The target was the large ribosomal subunit protein L18AE: MPHPTGPTDPNTEALIKAMKKKKEKFYLNLARHLAKSARSKVPVNVTKIGKFANNEPVAVPGKVLGSGEIKKPVVVYALSFSKSARRKITASGGKCLPLQDVDKKARIMI

The starting design was a helical minibinder of 86 residues: HHHHGSEEARRERLQEIAGEMEYVADVMKDPPAKALEDVVEALYQGDEEEARRKFRETMREHGQDDMQSFRLLRRLMREYMRVAAQ

Modelled complex:
């Protein structure tokens, strides 16, 4: 029996569907990236967030890991955060928030 | 020749190795993945004694299998300690 290709976990699929229903460019773009990220499992490290954040919230359509440094406060929305990523982000004055709560002011980061 | 550059490069390498271990742990399933969270955190903090202690406990409890992931973790831990000793 062939294994299904493409479907992600139910929570991620529900999030993608909810974003598409908003019918706004930002959320459609985020949903597109979220579908790709769920299939590839390519995480984003805190060092990239710290380097490329530009005084705006960041939306990561995937998991954030704790490699590298982050030395400024960044509000980060993501599917999940490793223990070390959460520690480093909050230690620098930032916040770790669930991706379902993202608003369109956030910059998508992949 | 930088006096800060050499120490900074070593620190960066240690952080890279810890990040590689975090990635390997992240793709493993619980319980090994959860048990390794404290090891990885100790490595990020540079707490070599705590990292070594918790890693030994983790390998004793979960690492009896000859899995490729556990071999890689042992190799990464050895490399971390080698670089840290420079």
């Amino acid at each position: 029996m062939p294994h299904p290709t493409g479907p992600t976990d139910p929570n991620t699929e529900a999030l993608i569907k909810a974003m598409k229903k908003k019918k706004e460019k930002f959320y459609l773009n985020l949903a597109r990236h979220l579908a790709k990220s769920a299939r590839s499992k390519v995480p984003v490290n805190v060092t990239k967030i710290g380097k490329f954040a530009n005084n705006e919230p960041v939306a990561v359509p995937g998991k954030v890991l704790g490699s590298g440094e982050i030395k400024k406060p960044v509000v980060v929305y993501a599917l999940s955060f490793s223990k070390s990523a959460r520690r480093k982000i909050t230690a620098s004055g930032g916040k770790c928030l669930p991706l379902q709560d993202v608003d369109k002011k956030a910059r998508i980061m992949i | 020749h930088h006096h800060h550059g050499s120490e900074e490069a070593r620190r960066e390498r240690l952080q890279e190795i810890a990040g590689e271990m975090e990635y390997v742990a992240d793709v493993m399933k619980d319980p090994p993945a959860k048990a390794l969270e404290d090891v990885v955190e100790a490595l990020y903090q540079g707490d070599e004694e705590e990292a070594r202690r918790k890693f030994r406990e983790t390998m004793r409890e979960h690492g009896q299998d000859d899995m490729q992931s556990f071999r890689l973790l042992r190799r990464l831990m050895r490399e971390y300690m080698r670089v840290a000793a420079q």

The site on the target combined loop residues (K41, P43, K63, L65, G66, S67 and S82) with part of a helix (K83, S84, A85, R87 and K88). It was a basic surface, with some nonpolar area at P43 and L65 and with serine hydroxyls and loop backbone available for hydrogen bonding. In the starting design, the binder's first helix faced the loops through E22, Y23 and D26, while its second helix contributed D38, E41 and Y44. Every structure here was predicted, and every verdict on binding was computed from those models rather than measured. Each mutant was compared with the working design, meaning the best sequence up to that point.

Q15->K, in the binder's first helix, was expected to reduce affinity sharply. The glutamine had sat at the rim of the interface, only grazing target S67 and K88, and with lysine there the binder could not be placed reliably on the target. A likely reason was repulsion between the added positive charge and target K88, since a charge can matter even where there is little direct contact. The working design kept Q15.

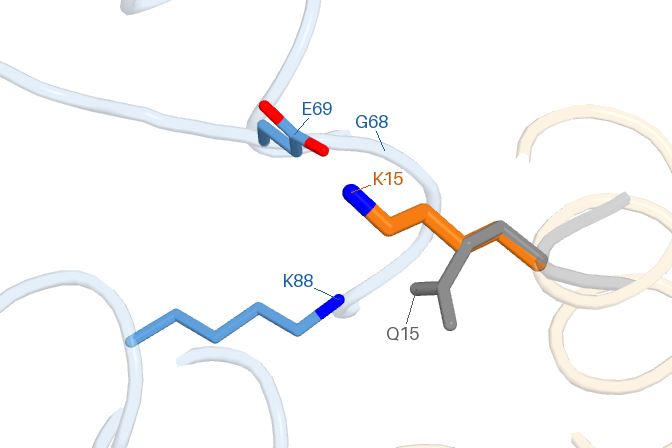
Binder Q15->K is overlaid on the earlier design's pose near target G68, E69 and K88, with the old side chain in gray, the new one in orange and target residues in blue. These views use one predicted model apiece and draw its polar contacts as dashes; a bond that most other predictions lack is treated as absent in the text.

In the second helix, Y44->H brought a large drop in expected affinity. The binder's tyrosine had rested against target G66, S67 and S84 and formed a hydrogen bond to the backbone of S67. The histidine mutant had no dependable binding mode and was discarded. Histidine is also aromatic and polar, but its smaller ring probably could not cover the same surface and still reach that backbone.

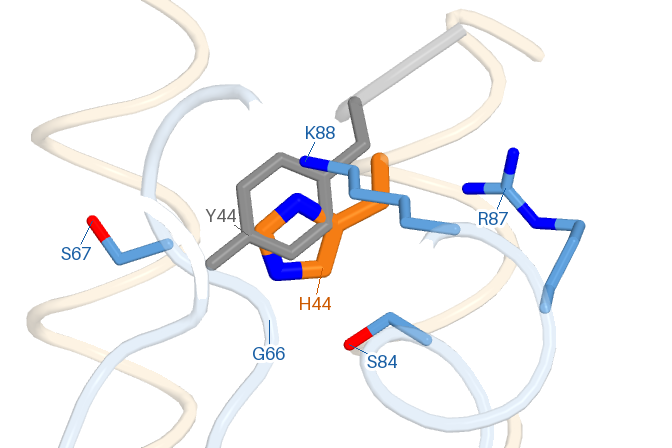
Binder Y44->H is shown with target G66, S67, S84, R87 and K88.

Y44->Q, at the same position, was also expected to reduce affinity greatly, and the tyrosine stayed. Glutamine can donate and accept hydrogen bonds, but it is flexible and has no ring to lay against target G66 and S67. No convincing complex emerged, which suggested that hydrogen bonding ability alone could not replace the tyrosine's shape.

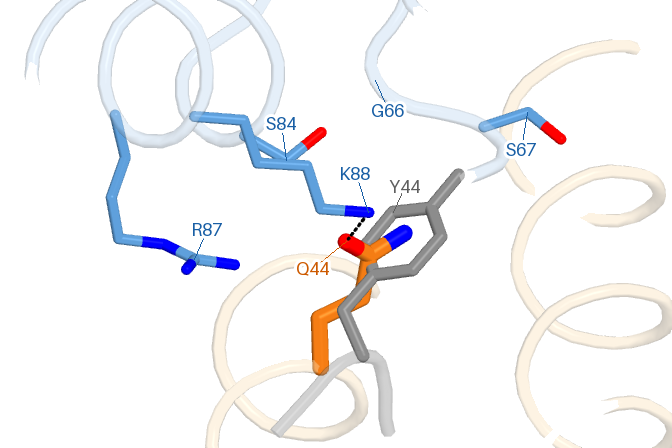
Binder Y44->Q appears beside target G66, S67, S84, R87 and K88.

With V40->Q, one turn earlier in that helix, predicted affinity fell steeply. The binder's valine had made only marginal contact with target S84, so lost contacts did little to explain why the mutant's placement became uncertain. A longer, polar side chain may have crowded the neighbouring interface residues or disturbed the packing of the binder's own helices. The change was dropped.

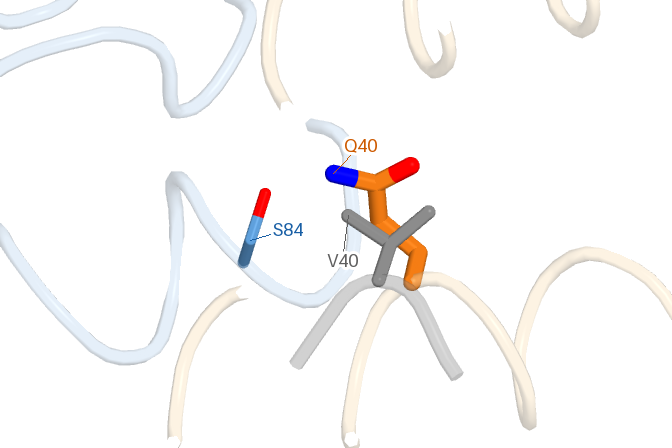
Binder V40->Q is drawn next to target S84.

E22->L, in the first helix, was expected to reduce affinity severely. The binder's glutamate had lain against target L65 while hydrogen bonding to S82 and to the backbone of G66. Leucine could in principle keep the nonpolar contact, but its side chain makes no hydrogen bonds, and the mutant could not be docked with any certainty. Covering those polar target groups without offering them a partner was a plausible cause. E22 was retained.

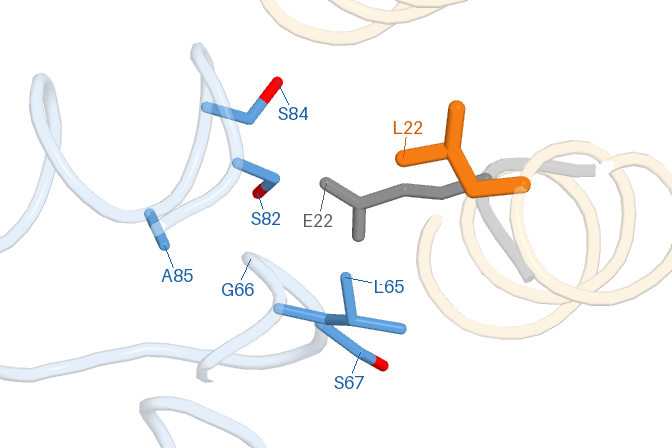
Binder E22->L is superimposed on the earlier design's pose, among target L65, G66, S67, S82, S84 and A85.

D26->S, a turn further along the first helix, was expected to enhance affinity greatly. The aspartate had formed a salt bridge with target K63 and touched L65, and the serine kept the L65 contact while giving up the salt bridge. The contacts alone did not account for the gain. One reading was that stripping water from a carboxylate beside a leucine cost more than the ion pair returned, so a small neutral residue fitted better. This mutant became the working design.

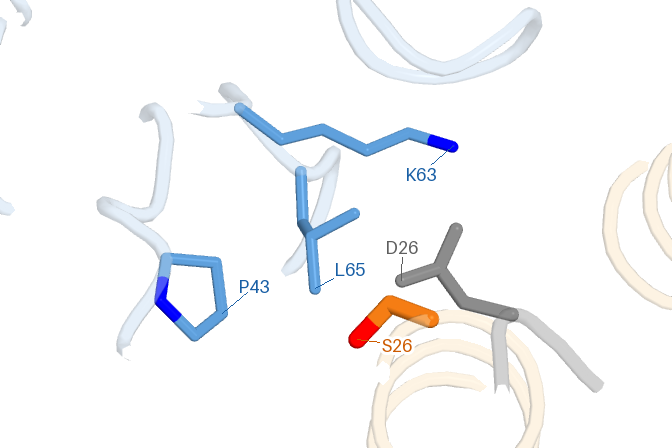
Binder D26->S is shown with target P43, K63 and L65.

On that background, A33->G in the second helix gave a further rise in expected affinity. Neither alanine nor glycine made a persistent contact with the target, but there were gains elsewhere: binder Y23 lay against target L65, as it had in the starting design, and binder E37 picked up a hydrogen bond to the backbone of target K83. Glycine usually costs a helix some stability, but here it may have allowed a small adjustment that seated these residues better. G33 was carried forward along with S26.

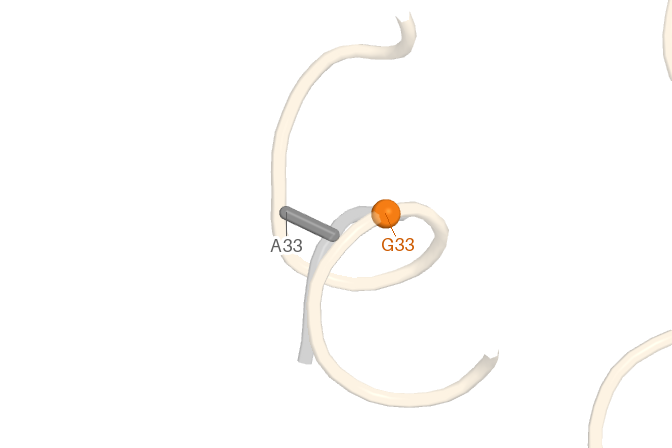
Binder A33->G is shown alone, with no target residue near enough to draw.

E37->Q, also in the second helix, was expected to reduce affinity by a wide margin. In the working design, E37 formed a salt bridge with target K63, leaned on S82 and hydrogen bonded to the backbone of K83. Glutamine preserved the S82 and K83 contacts but lost the salt bridge, and a new hydrogen bond from the backbone of binder S26 to target K63 did not make up for it. Because the two side chains are nearly the same size, the result pointed to the charge itself. The glutamate stayed.

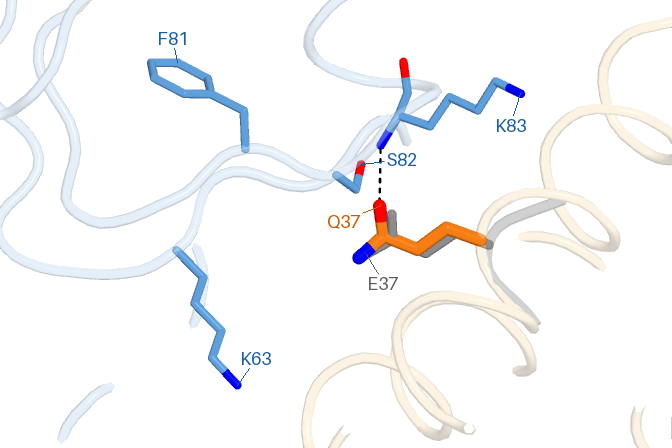
Binder E37->Q appears with target K63, F81, S82 and K83.

The same substitution one turn along, E41->Q, carried a heavy penalty in predicted affinity. Binder E41 had lain along target K83 and R87, with a hydrogen bond to S84 and a salt bridge to R87. Glutamine still lay along K83 and R87 but made neither polar interaction, and binder Y23 lost its contact with target L65. Filling the space was apparently not enough without the carboxylate, and the change was not kept.

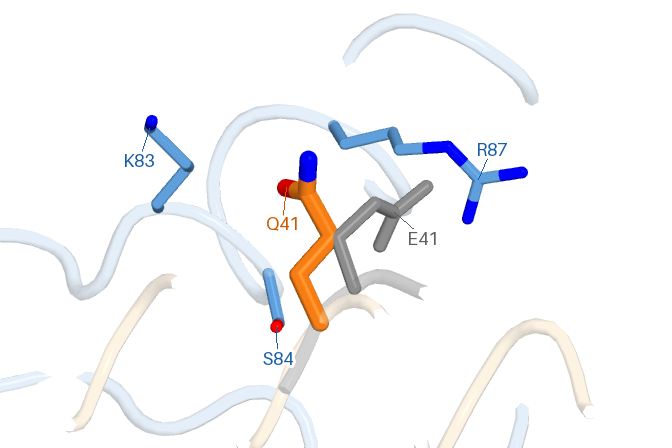
Binder E41->Q is drawn against target K83, S84 and R87.

For E37->Y, the expectation was a strong reduction in affinity. The tyrosine still touched target S82, but the salt bridge to K63 and the hydrogen bond to the K83 backbone were gone. The binder also shifted on the target, and its E41 lost the hydrogen bond to target S84. As with glutamine, the missing charge was a likely cause, and the bulky ring may have added to it by displacing the helix. E37 remained in place.

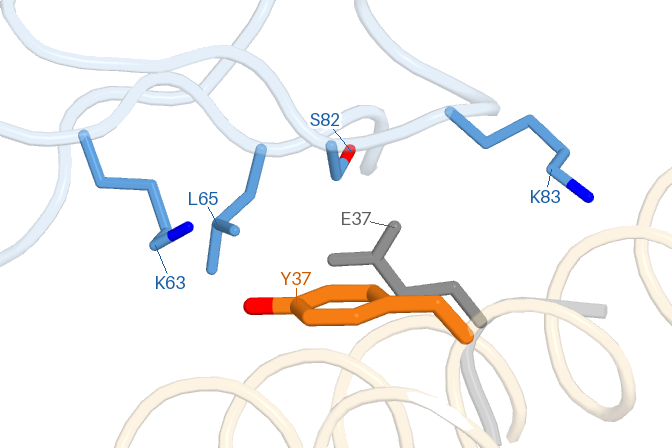
Binder E37->Y is shown among target K63, L65, S82 and K83.

H62->Y, in the binder's third helix, was expected to leave affinity essentially unchanged. Neither residue engaged the target in any consistent way, which fitted a position away from the binding face. With no clear advantage to the tyrosine, the working design kept H62.

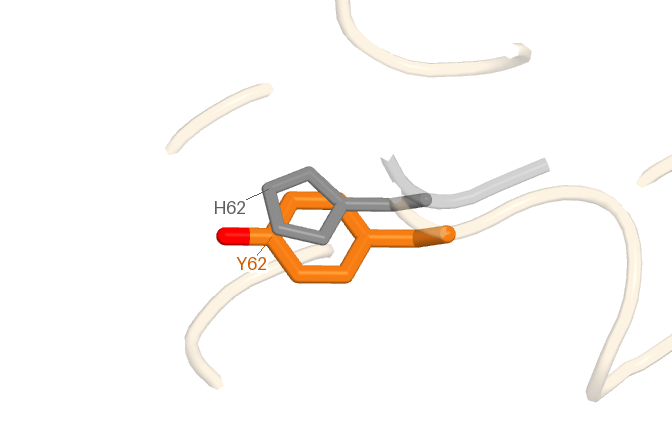
Binder H62->Y is shown with no target residue close enough to be included.

Back in the first helix, E22->P was predicted to reduce affinity drastically and was set aside. Proline could not reproduce the glutamate's hydrogen bonds to target S82 and the G66 backbone, and no trustworthy complex was obtained. It also tends to distort a helix. However, helix-friendly leucine had fared badly here too, so the loss of the polar group was the simplest explanation covering both mutants.

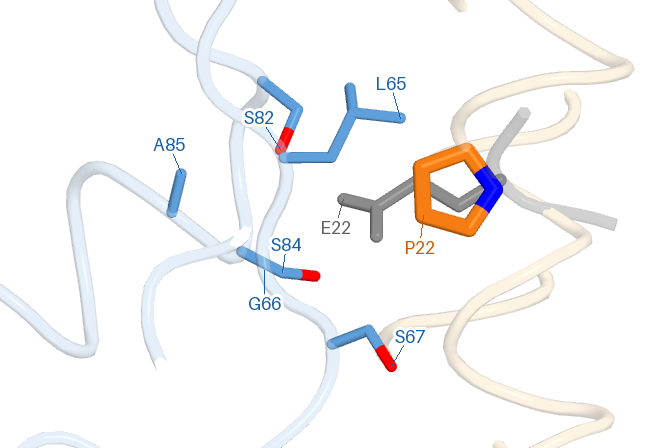
Binder E22->P is laid over the earlier design's pose, with target L65, G66, S67, S82, S84 and A85.

Expected affinity was far lower after Y44->S. Serine kept a hydroxyl but held it much closer to the binder's helix, presumably out of reach of the target S67 backbone, and it offered little surface to G66 and S84. The binder's position again became uncertain. Together with histidine and glutamine, this suggested that the site called for both the ring and the reach of tyrosine, which was retained.

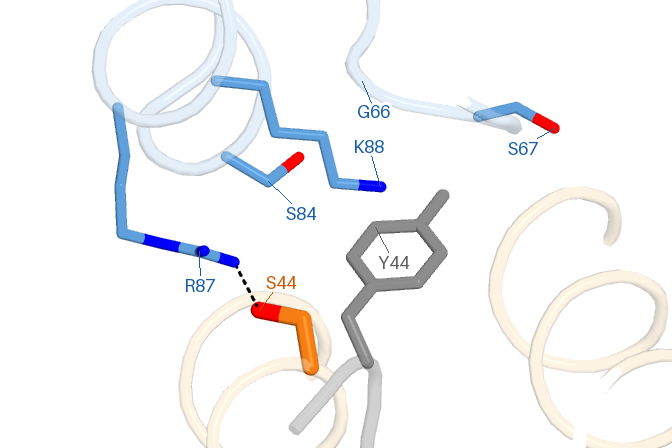
Binder Y44->S is drawn with target G66, S67, S84, R87 and K88.

S26->A made no appreciable difference to expected affinity. In the working design the serine touched target K63 and L65, whereas alanine touched only L65. The serine hydroxyl therefore seemed dispensable, and the earlier gain at this position probably came from removing the aspartate. Either small, neutral residue served, and S26 stayed.

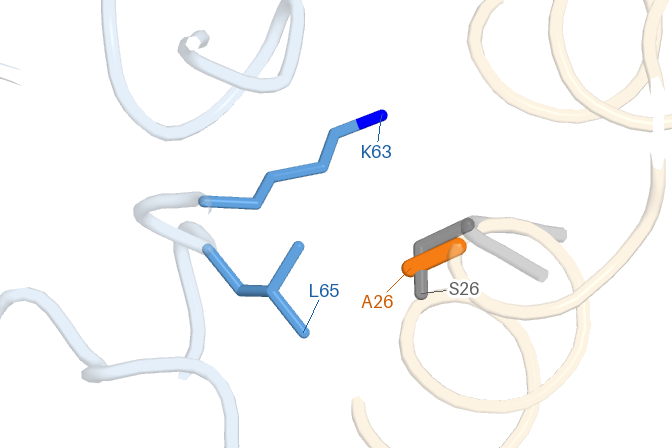
Binder S26->A appears beside target K63 and L65.

E41->Y was expected to reduce affinity substantially. It removed the carboxylate that had engaged target S84 and R87, and the mutant had no well-defined place on the target. An aromatic ring can stack against arginine, but there was no sign of that compensating here. Both a similarly sized amide and a large aromatic had now fallen well short at this position, supporting a need for the acid. The working design kept E41.

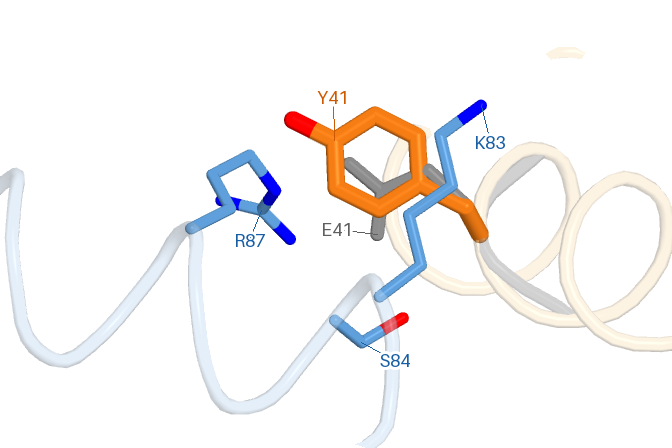
Binder E41->Y is overlaid on the earlier design's pose next to target K83, S84 and R87.

A large loss of predicted affinity followed V40->N. As with glutamine, the binder could not be positioned with confidence, even though valine had only brushed target S84. Asparagine is close to valine in size, so extra length could not easily explain both results. Polarity was the shared feature, which hinted that V40 supplied nonpolar packing that supported the binding face. The valine was left in.

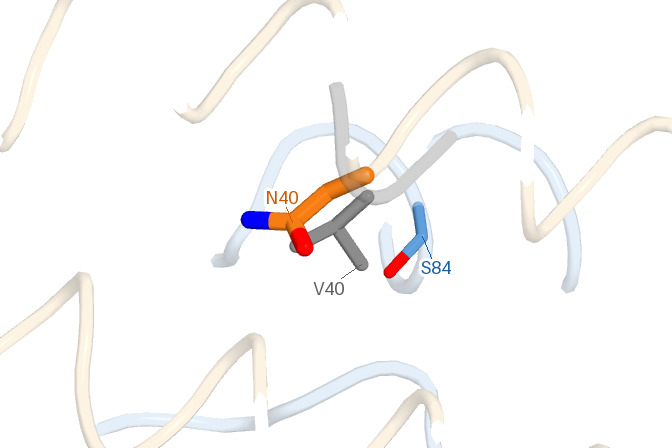
Binder V40->N is shown near target S84.

D38->Q, in the second helix, was expected to reduce affinity markedly. The binder's aspartate had formed a salt bridge with target K83, while the glutamine hardly met that lysine at all. Both length and charge differed, but the lost ion pair was the likelier cause, in line with the results at binder E37 and E41. This change was rejected.

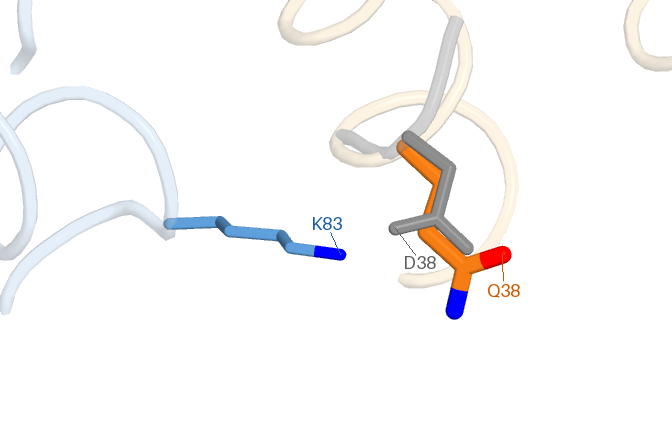
Binder D38->Q is drawn with target K83.

V27->Q, in the first helix, was expected to enhance affinity. The valine had simply rested against target K41, whereas the glutamine formed a hydrogen bond to that residue's backbone. Binder Y23 lost its contact with target L65 but stayed against P43. The longer polar side chain seemed a better match for exposed loop backbone, enough to outweigh that loss, and Q27 joined the working design.

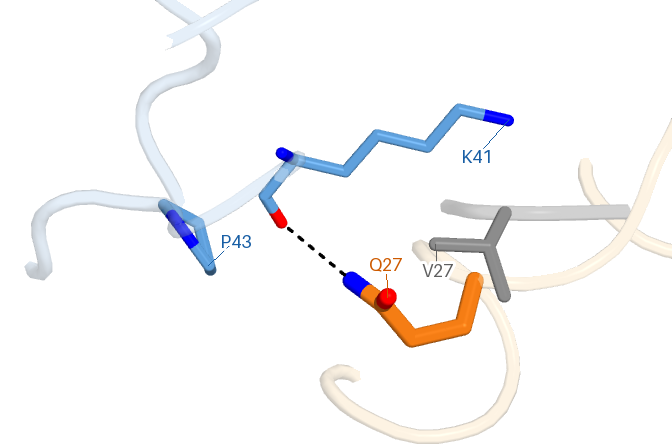
Binder V27->Q appears alongside target K41 and P43.

The best design overall carried D26->S, A33->G and V27->Q, and it had a confidently modelled interface and far higher expected affinity than the start: HHHHGSEEARRERLQEIAGEMEYVASQMKDPPGKALEDVVEALYQGDEEEARRKFRETMREHGQDDMQSFRLLRRLMREYMRVAAQ

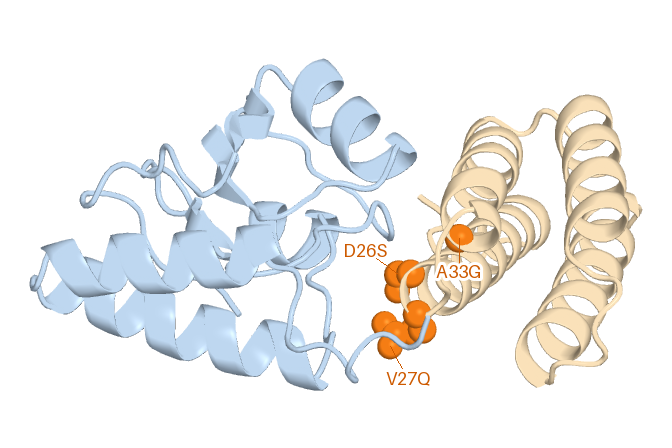
The whole final complex is shown with the target in pale blue, the binder in pale orange and the side chains that differ from the start as orange spheres.

Taken together, the predictions favored a binder whose second helix presented acids to the target's basic side chains: E37 to target K63, D38 to target K83, and E41 to target R87 and S84. They also favored a glutamate at binder position 22, hydrogen bonding to target S82 and the backbone of G66 and S67, and a tyrosine at position 44, covering target G66 and S84 while reaching the S67 backbone. Along the rest of the first helix, the preferred arrangement was a small neutral residue at 26 beside target L65 and a glutamine at 27 for the backbone of target K41. Binder Y23 lay against target P43 but was never varied. Glycine was preferred to alanine at 33, apparently through an indirect effect, and valine was preferred to polar amides at 40.

The predictions argued against neutralizing the acids at binder positions 22, 37, 38 and 41, putting anything smaller than tyrosine at 44, or placing a lysine at 15 near target K88. They did not favor negative charge everywhere, however. Even on this basic surface, expected affinity was much higher without the aspartate at 26, despite the salt bridge it had made.